The target is a DinB-like domain-containing protein from Bacteroidota: MKKVAKENLIQLSGMLQLISKEQYTQNSEILSGSSVGQHIRHILEFYLLLVSGSFSGIISYDKRQRDKQIEENPLIALETIDRLLKGIDTLDLGQTVKFEGDFTTDGSHDNFTASSVGRELAYCIEHSIHHQAIIKAGLIGLGLSALTDEDFGVAYSTIRYRKNQCAQ

The starting binder is a nanobody, numbered sequentially rather than by an antibody scheme: DVQLQASGGGSVQAGGSLRLSCVASQNLDSFFLFGWYRQVPGSQRERVALIGNVNTDYAGSVEGRFTISRDNAKNSIYLQMNNLKPEDSAVYYCRALSERIYWGQGTQVTVSS

Computed backbone of the complex, before any changes:
Amino acid sequence: MKKVAKENLIQLSGMLQLISKEQYTQNSEILSGSSVGQHIRHILEFYLLLVSGSFSGIISYDKRQRDKQIEENPLIALETIDRLLKGIDTLDLGQTVKFEGDFTTDGSHDNFTASSVGRELAYCIEHSIHHQAIIKAGLIGLGLSALTDEDFGVAYSTIRYRKNQCAQ
Amino acid sequence: DVQLQASGGGSVQAGGSLRLSCVASQNLDSFFLFGWYRQVPGSQRERVALIGNVNTDYAGSVEGRFTISRDNAKNSIYLQMNNLKPEDSAVYYCRALSERIYWGQGTQVTVSS
């Protein structure tokens, strides 16, 4: 699972190397008024909270800081991915943690759920793929589809299915 | 293994200029990101400037005074430092990112008032 997360982050790095700061921060109607940079920040902050939460024993994705440098600068996003590649190597996937989530609109959270670092890493991967699919749609709308390959934002089960059809 | 060799440090009076060089042992196209960082004793290394394939970025304290650049033919990354101030005194390190992080050896910059 660590290898899958690292490959996912490396795939993001490929797009980030090619996108300009202006393209990265451009708001888009397809992205509901958001930017590629905001979606990248969202992906990376979940991974960052997993790594930090593994040390404290509590993982809360609702408490992310929304670092504007990550969403405004693709080079800061690349540097952040580098930190994450190292941080993921330090994880003990079998470690138990408490997941804190507030699924209410009034903020009345009493929702600690038993989880593991491995389970939360799998969640971060799926969260990344979901936002990558949104980013891909935004890039197509900006005429920038060449910045990603066909597997960008595609679930791994779908990639395996496609490979099996090509082998036939 | 990748080697980064930083040079060009020295002593200069405030308002002066220096140009730091970082020579990589591989083609620069093998890397995602280059940067210059600096460190004073007792502090963490701080980011000074970054350069990728299409973008550059600068710390607010050096913007407008420092320029990062690259020369792929010479496998080199440069930091042109103009209008130097005493607070720019530090050990400067170049960094390259690919699948791994590579650091150059530090080069000392000393700015006297």

The site is mostly helical. It includes the target's hydrophobic Leu75 and Leu78, acidic Glu79 and Asp82, polar Gln17, and a loop holding Ile19 and Ser20. All structures and outcomes here are computed, so real binding may differ. Each round mutates the current lead, the best design so far, which at first is the starting nanobody.

Q: Does a variant with Arg95 to Gly and Leu97 to Val, both in CDR3, hold the target more tightly?

A: Seemingly not; its predicted grip loosens greatly. In the lead, Arg95 forms salt bridges with the target's Glu79 and Asp82, and Leu97 rests against Asp82. Glycine removes the charge and valine shortens the reach. Either could matter, and the variant cannot be placed reliably on the target.

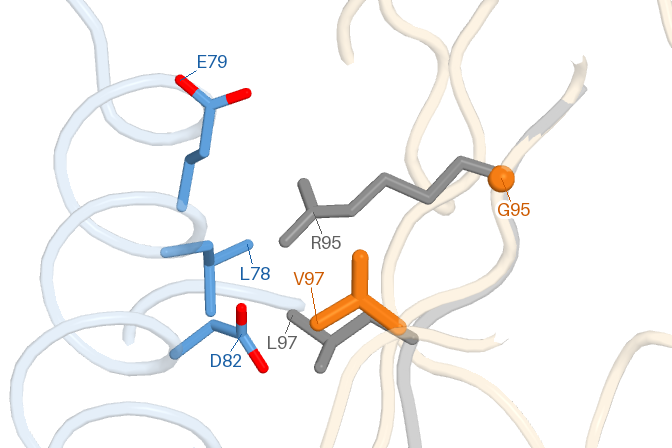
Arg95 to Gly and Leu97 to Val near the target's Leu78, Glu79 and Asp82, with old side chains gray, new ones orange and target residues blue. Dashes in these pictures mark polar contacts in a single prediction; the description keeps to bonds found in a majority of the models.

Q: Can Asn55 to Phe, in CDR2, out-bind the current lead?

A: No, it is predicted to fall far short. Asn55 hydrogen-bonds to the backbone of the target's Ile19 and Lys21 while touching Ser20 and Leu75. The variant's position is uncertain, but a bulky ring that cannot make those bonds probably suits this loop poorly.

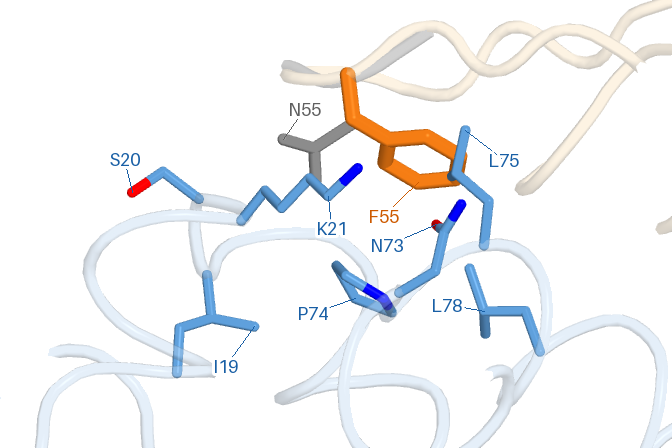
Asn55 to Phe, overlaid on the lead's pose, beside the target's Ile19, Ser20, Lys21 and Leu75.

Q: What is the net effect of Phe32 to Tyr in CDR1 with Val54 to Thr in CDR2?

A: A net loss in predicted binding. Phe32 lies against the target's Gln17, and Val54 only grazes the stretch from Gln17 to Ser20. Each mutation puts a hydroxyl on a nonpolar side chain, which can be costly if buried without a partner. With no dependable model of the complex, neither can be singled out.

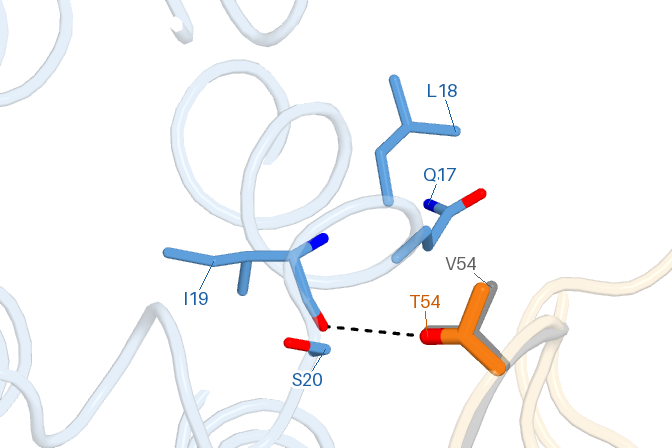
Val54 to Thr beside the target's Gln17, Leu18, Ile19 and Ser20.

Q: Phe32 to Leu, together with Leu50 to Val in CDR2, would impair recognition of the target. True?

A: True, predicted recognition suffers. The lead sets Phe32 against the target's Gln17 and Leu50 against its Leu75. Both replacements are smaller and may leave gaps, though the variant settles into no clear arrangement that would show this.

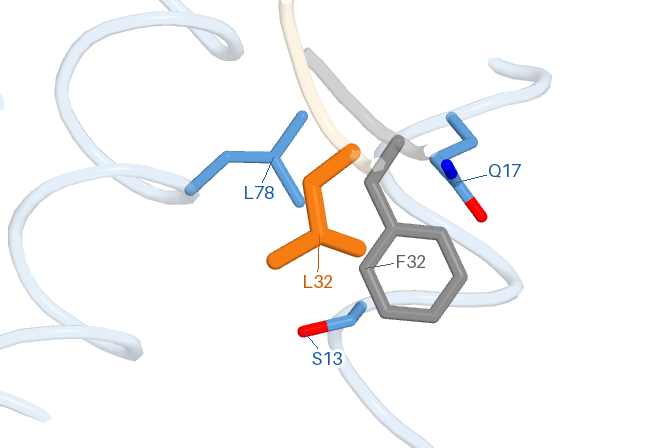
Phe32 to Leu near the target's Ser13, Gln17 and Leu78.

Q: Is Leu50 to Ile harmful or helpful to the complex?

A: Harmful, by the prediction. Isoleucine matches leucine in size and greasiness but branches closer to the backbone, as valine does. The new contacts are uncertain, yet the result suggests that shape matters where this residue meets the target's Leu75.

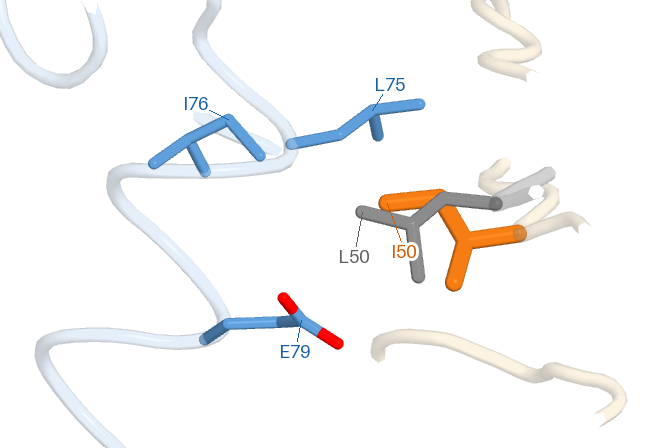
Leu50 to Ile near the target's Leu75, Ile76 and Glu79.

Q: Does Leu50 to Arg with Asn55 to Ser tighten the hold on the target?

A: Seemingly not; the modelled hold is far weaker, with no trustworthy placement. Arginine brings a charge to the spot that meets the target's hydrophobic Leu75. Serine may be too short for the bonds Asn55 makes to the Ile19 and Lys21 backbone. Either or both could explain the loss.

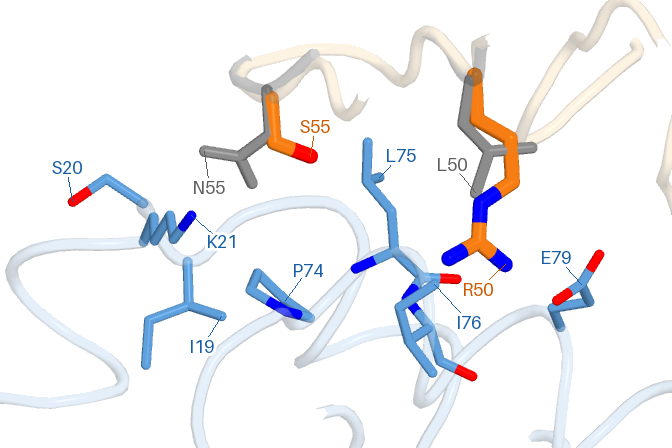
Leu50 to Arg and Asn55 to Ser, overlaid on the lead's pose, near the target's Ile19, Lys21 and Leu75.

Q: Can Asn53 to Arg in CDR2, paired with Arg100 to Ser in CDR3, out-bind the current lead?

A: Yes, it is predicted to, and both mutations enter the lead. Asn53 brushes the target's Gln17, and the longer arginine brushes Leu18 as well. Position 100 makes no lasting contact before or after. Such light contacts do not explain the gain, and neither mutation can claim it alone.

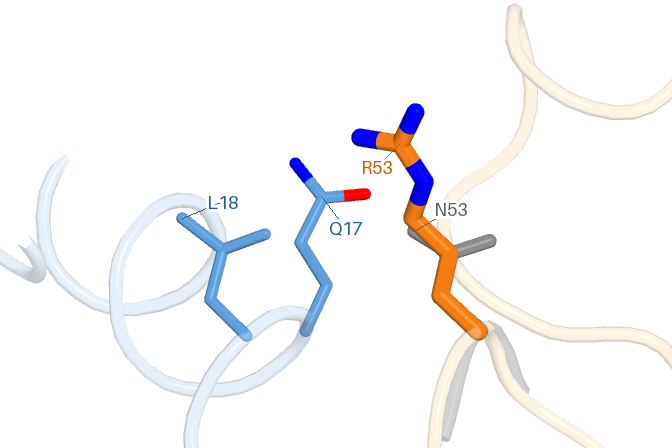
Asn53 to Arg beside the target's Gln17 and Leu18.

Q: What is the net effect of Leu33 to Ile in CDR1 with Leu97 to Phe?

A: No net effect on predicted binding, so the lead stands. Ile33 keeps leucine's contacts with the target's Leu75 and Glu79 and adds Leu78. Phe97 stays on Asp82 and also reaches Glu79. Touching more residues does not necessarily make a better design.

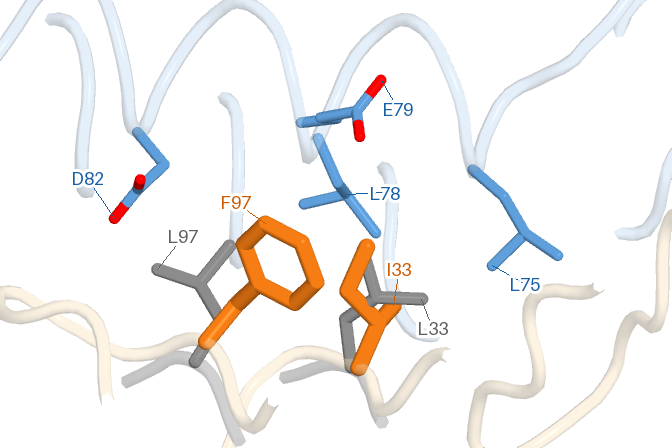
Leu33 to Ile and Leu97 to Phe near the target's Leu75, Leu78, Glu79 and Asp82.

Q: Arg53 to Glu would impair recognition of the target. True?

A: True, and the predicted impairment is large. Glutamate skims the target's Gln17 and Leu18 just as arginine does, so the contacts offer no explanation. The charge reversal may act at longer range, perhaps through repulsion from the site's acidic residues.

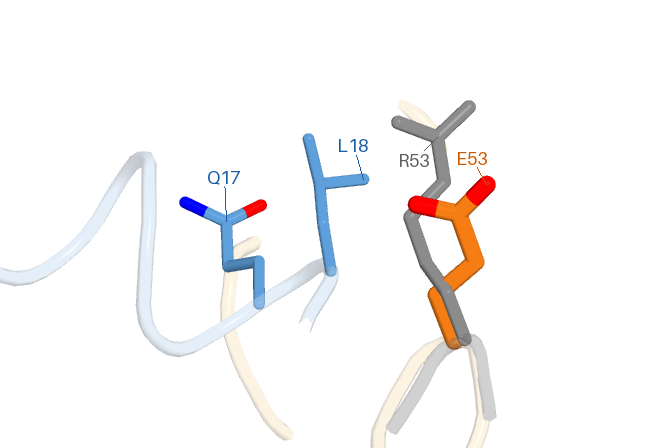
Arg53 to Glu beside the target's Gln17 and Leu18.

Q: Is Ile51 to Thr with Asn55 to Leu, both in CDR2, harmful or helpful?

A: Very harmful in the prediction, which finds no convincing way to seat the variant. Ile51 has only a glancing contact with the target's Leu75. Leucine is close to asparagine in size, but its side chain cannot hydrogen-bond to the backbone of Ile19 and Lys21. That fits the earlier results at position 55, although Thr51 may contribute.

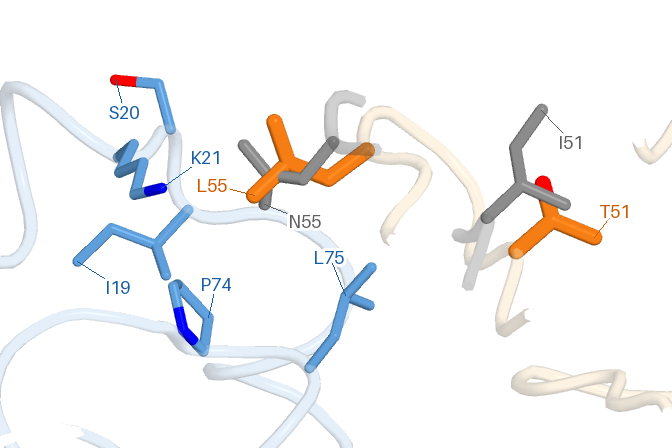
Ile51 to Thr and Asn55 to Leu near the target's Ile19, Ser20, Lys21 and Leu75.

Q: Does Ile101 to Tyr, in CDR3, give a tighter grip?

A: Seemingly not; the predicted grip stays similar, and the lead keeps isoleucine. Both side chains lie against the target's Asp82 and Lys86. This charged surface appears to accommodate a ring without rewarding it.

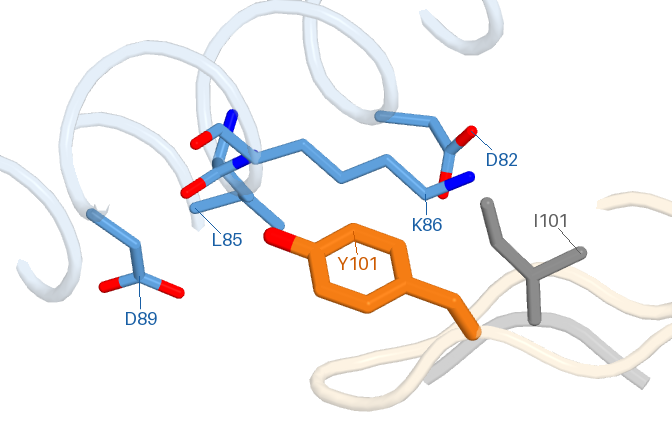
Ile101 to Tyr near the target's Asp82, Leu85 and Lys86.

Q: Can Glu99 to Leu with Ile101 to Arg, both in CDR3, out-bind the current lead?

A: No, the prediction is roughly a tie, and neither mutation is kept. Leu99 touches the target's Ile10 as glutamate does. Arg101 gains a salt bridge with Asp82 but also sits near the positive Lys86, so attraction and repulsion may cancel.

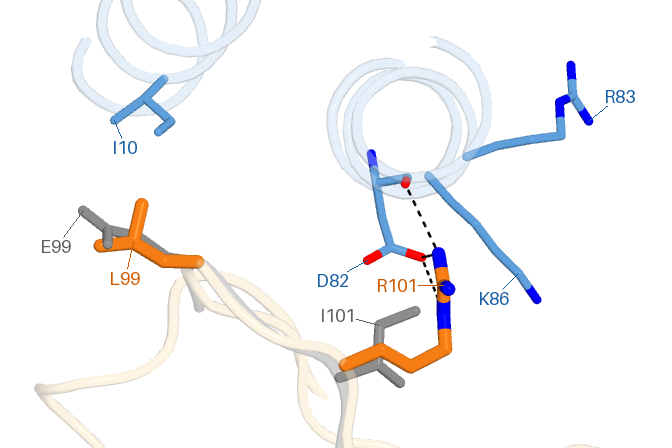
Glu99 to Leu and Ile101 to Arg near the target's Ile10, Asp82 and Lys86.

Q: What is the net effect of Leu33 to Phe?

A: A net gain in predicted binding, making this the current lead. Leucine meets the target's Leu75 and Glu79, whereas phenylalanine meets Leu78 and Glu79. Elsewhere, the binder's Glu99 loses touch with Ile10. Since Ile33 also reached Leu78, in a pair that brought no gain, the ring's broad face may matter more than simply reaching that residue.

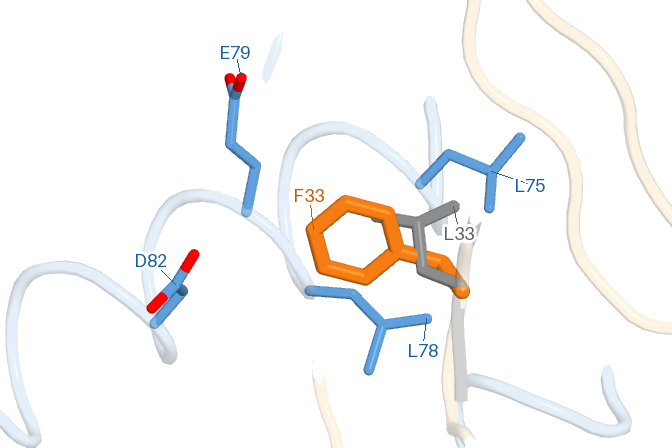
Leu33 to Phe among the target's Leu75, Leu78, Glu79 and Asp82.

Q: Phe32 to Ile would impair recognition of the target. True?

A: True, predicted recognition declines and the mutation is dropped. Phe32 now spans the target's Ile10, Ser13 and Gln17. Isoleucine keeps Gln17 and picks up Leu78 but loses the others. The binder's Arg47 gains a hydrogen bond to Gln69, and its Arg95 a salt bridge with Glu79, yet these apparently cannot make up for the missing ring.

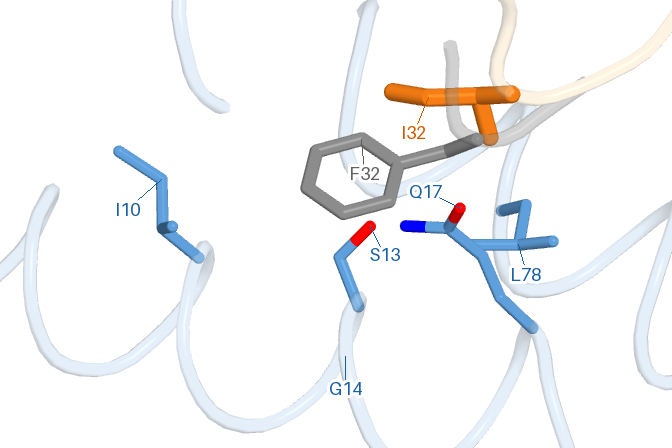
Phe32 to Ile near the target's Ile10, Ser13, Gln17 and Leu78.

Q: Is Phe32 to Trp harmful or helpful to the complex?

A: Helpful, as modelled, and it joins the lead. Tryptophan gives up the target's Ile10, keeps Ser13 and Gln17, and extends to Leu78, Ile81 and Asp82. Its larger ring system probably fills the space between these helical stretches better.

The binder's other contacts shift too. Phe33 gains Leu75, Leu97 gains Glu79, and Arg95 switches its salt bridge from Asp82 to Glu79. Arg47 leaves Ile76, and Asp57 no longer packs against Asn73, though it hydrogen-bonds to it.

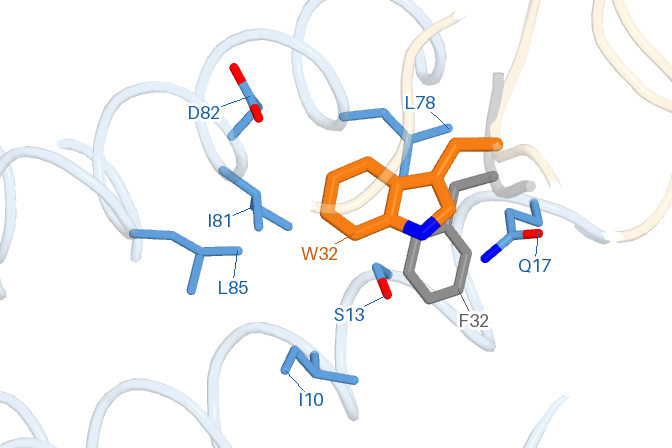
Phe32 to Trp among the target's Ser13, Gln17, Leu78, Ile81 and Asp82.

The best design overall carries Phe32 to Trp, Leu33 to Phe, Asn53 to Arg and Arg100 to Ser. It is predicted to bind far better than the start, with a confidently modelled interface.

Its sequence is: DVQLQASGGGSVQAGGSLRLSCVASQNLDSFWFFGWYRQVPGSQRERVALIGRVNTDYAGSVEGRFTISRDNAKNSIYLQMNNLKPEDSAVYYCRALSESIYWGQGTQVTVSS

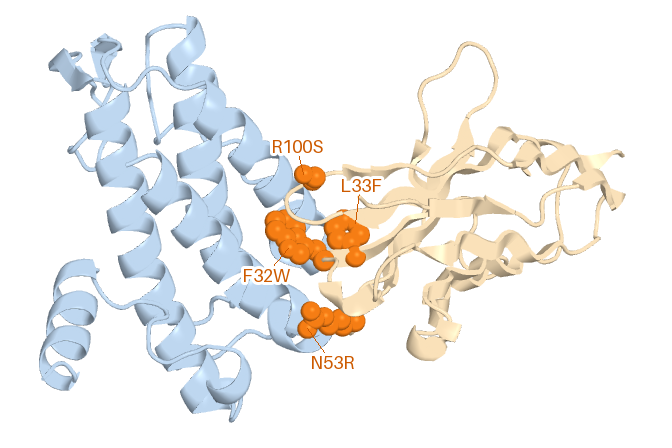
The final complex, with the target pale blue, the binder pale orange and side chains that differ from the start as orange spheres.

The predictions favor large aromatic side chains in the binder's CDR1: tryptophan at 32, reaching from the target's Gln17 to Ile81, and phenylalanine at 33, over Leu75 and Leu78. In CDR2 they favor leucine at 50 against Leu75 and asparagine at 55 for the backbone of Ile19 and Lys21, with the binder's Asp57 pairing with Lys21 nearby. The target's Glu79 takes a hydrogen bond from the binder's Tyr37 and a salt bridge from its Arg95, which looks worth keeping although it is never changed alone.

Binder positions 99 and 101 appear tolerant, with little gained from the substitutions tried. The predictions argue against smaller aliphatic side chains at 32, even a conservative swap at 50, replacing Asn55, and glutamate in place of arginine at 53.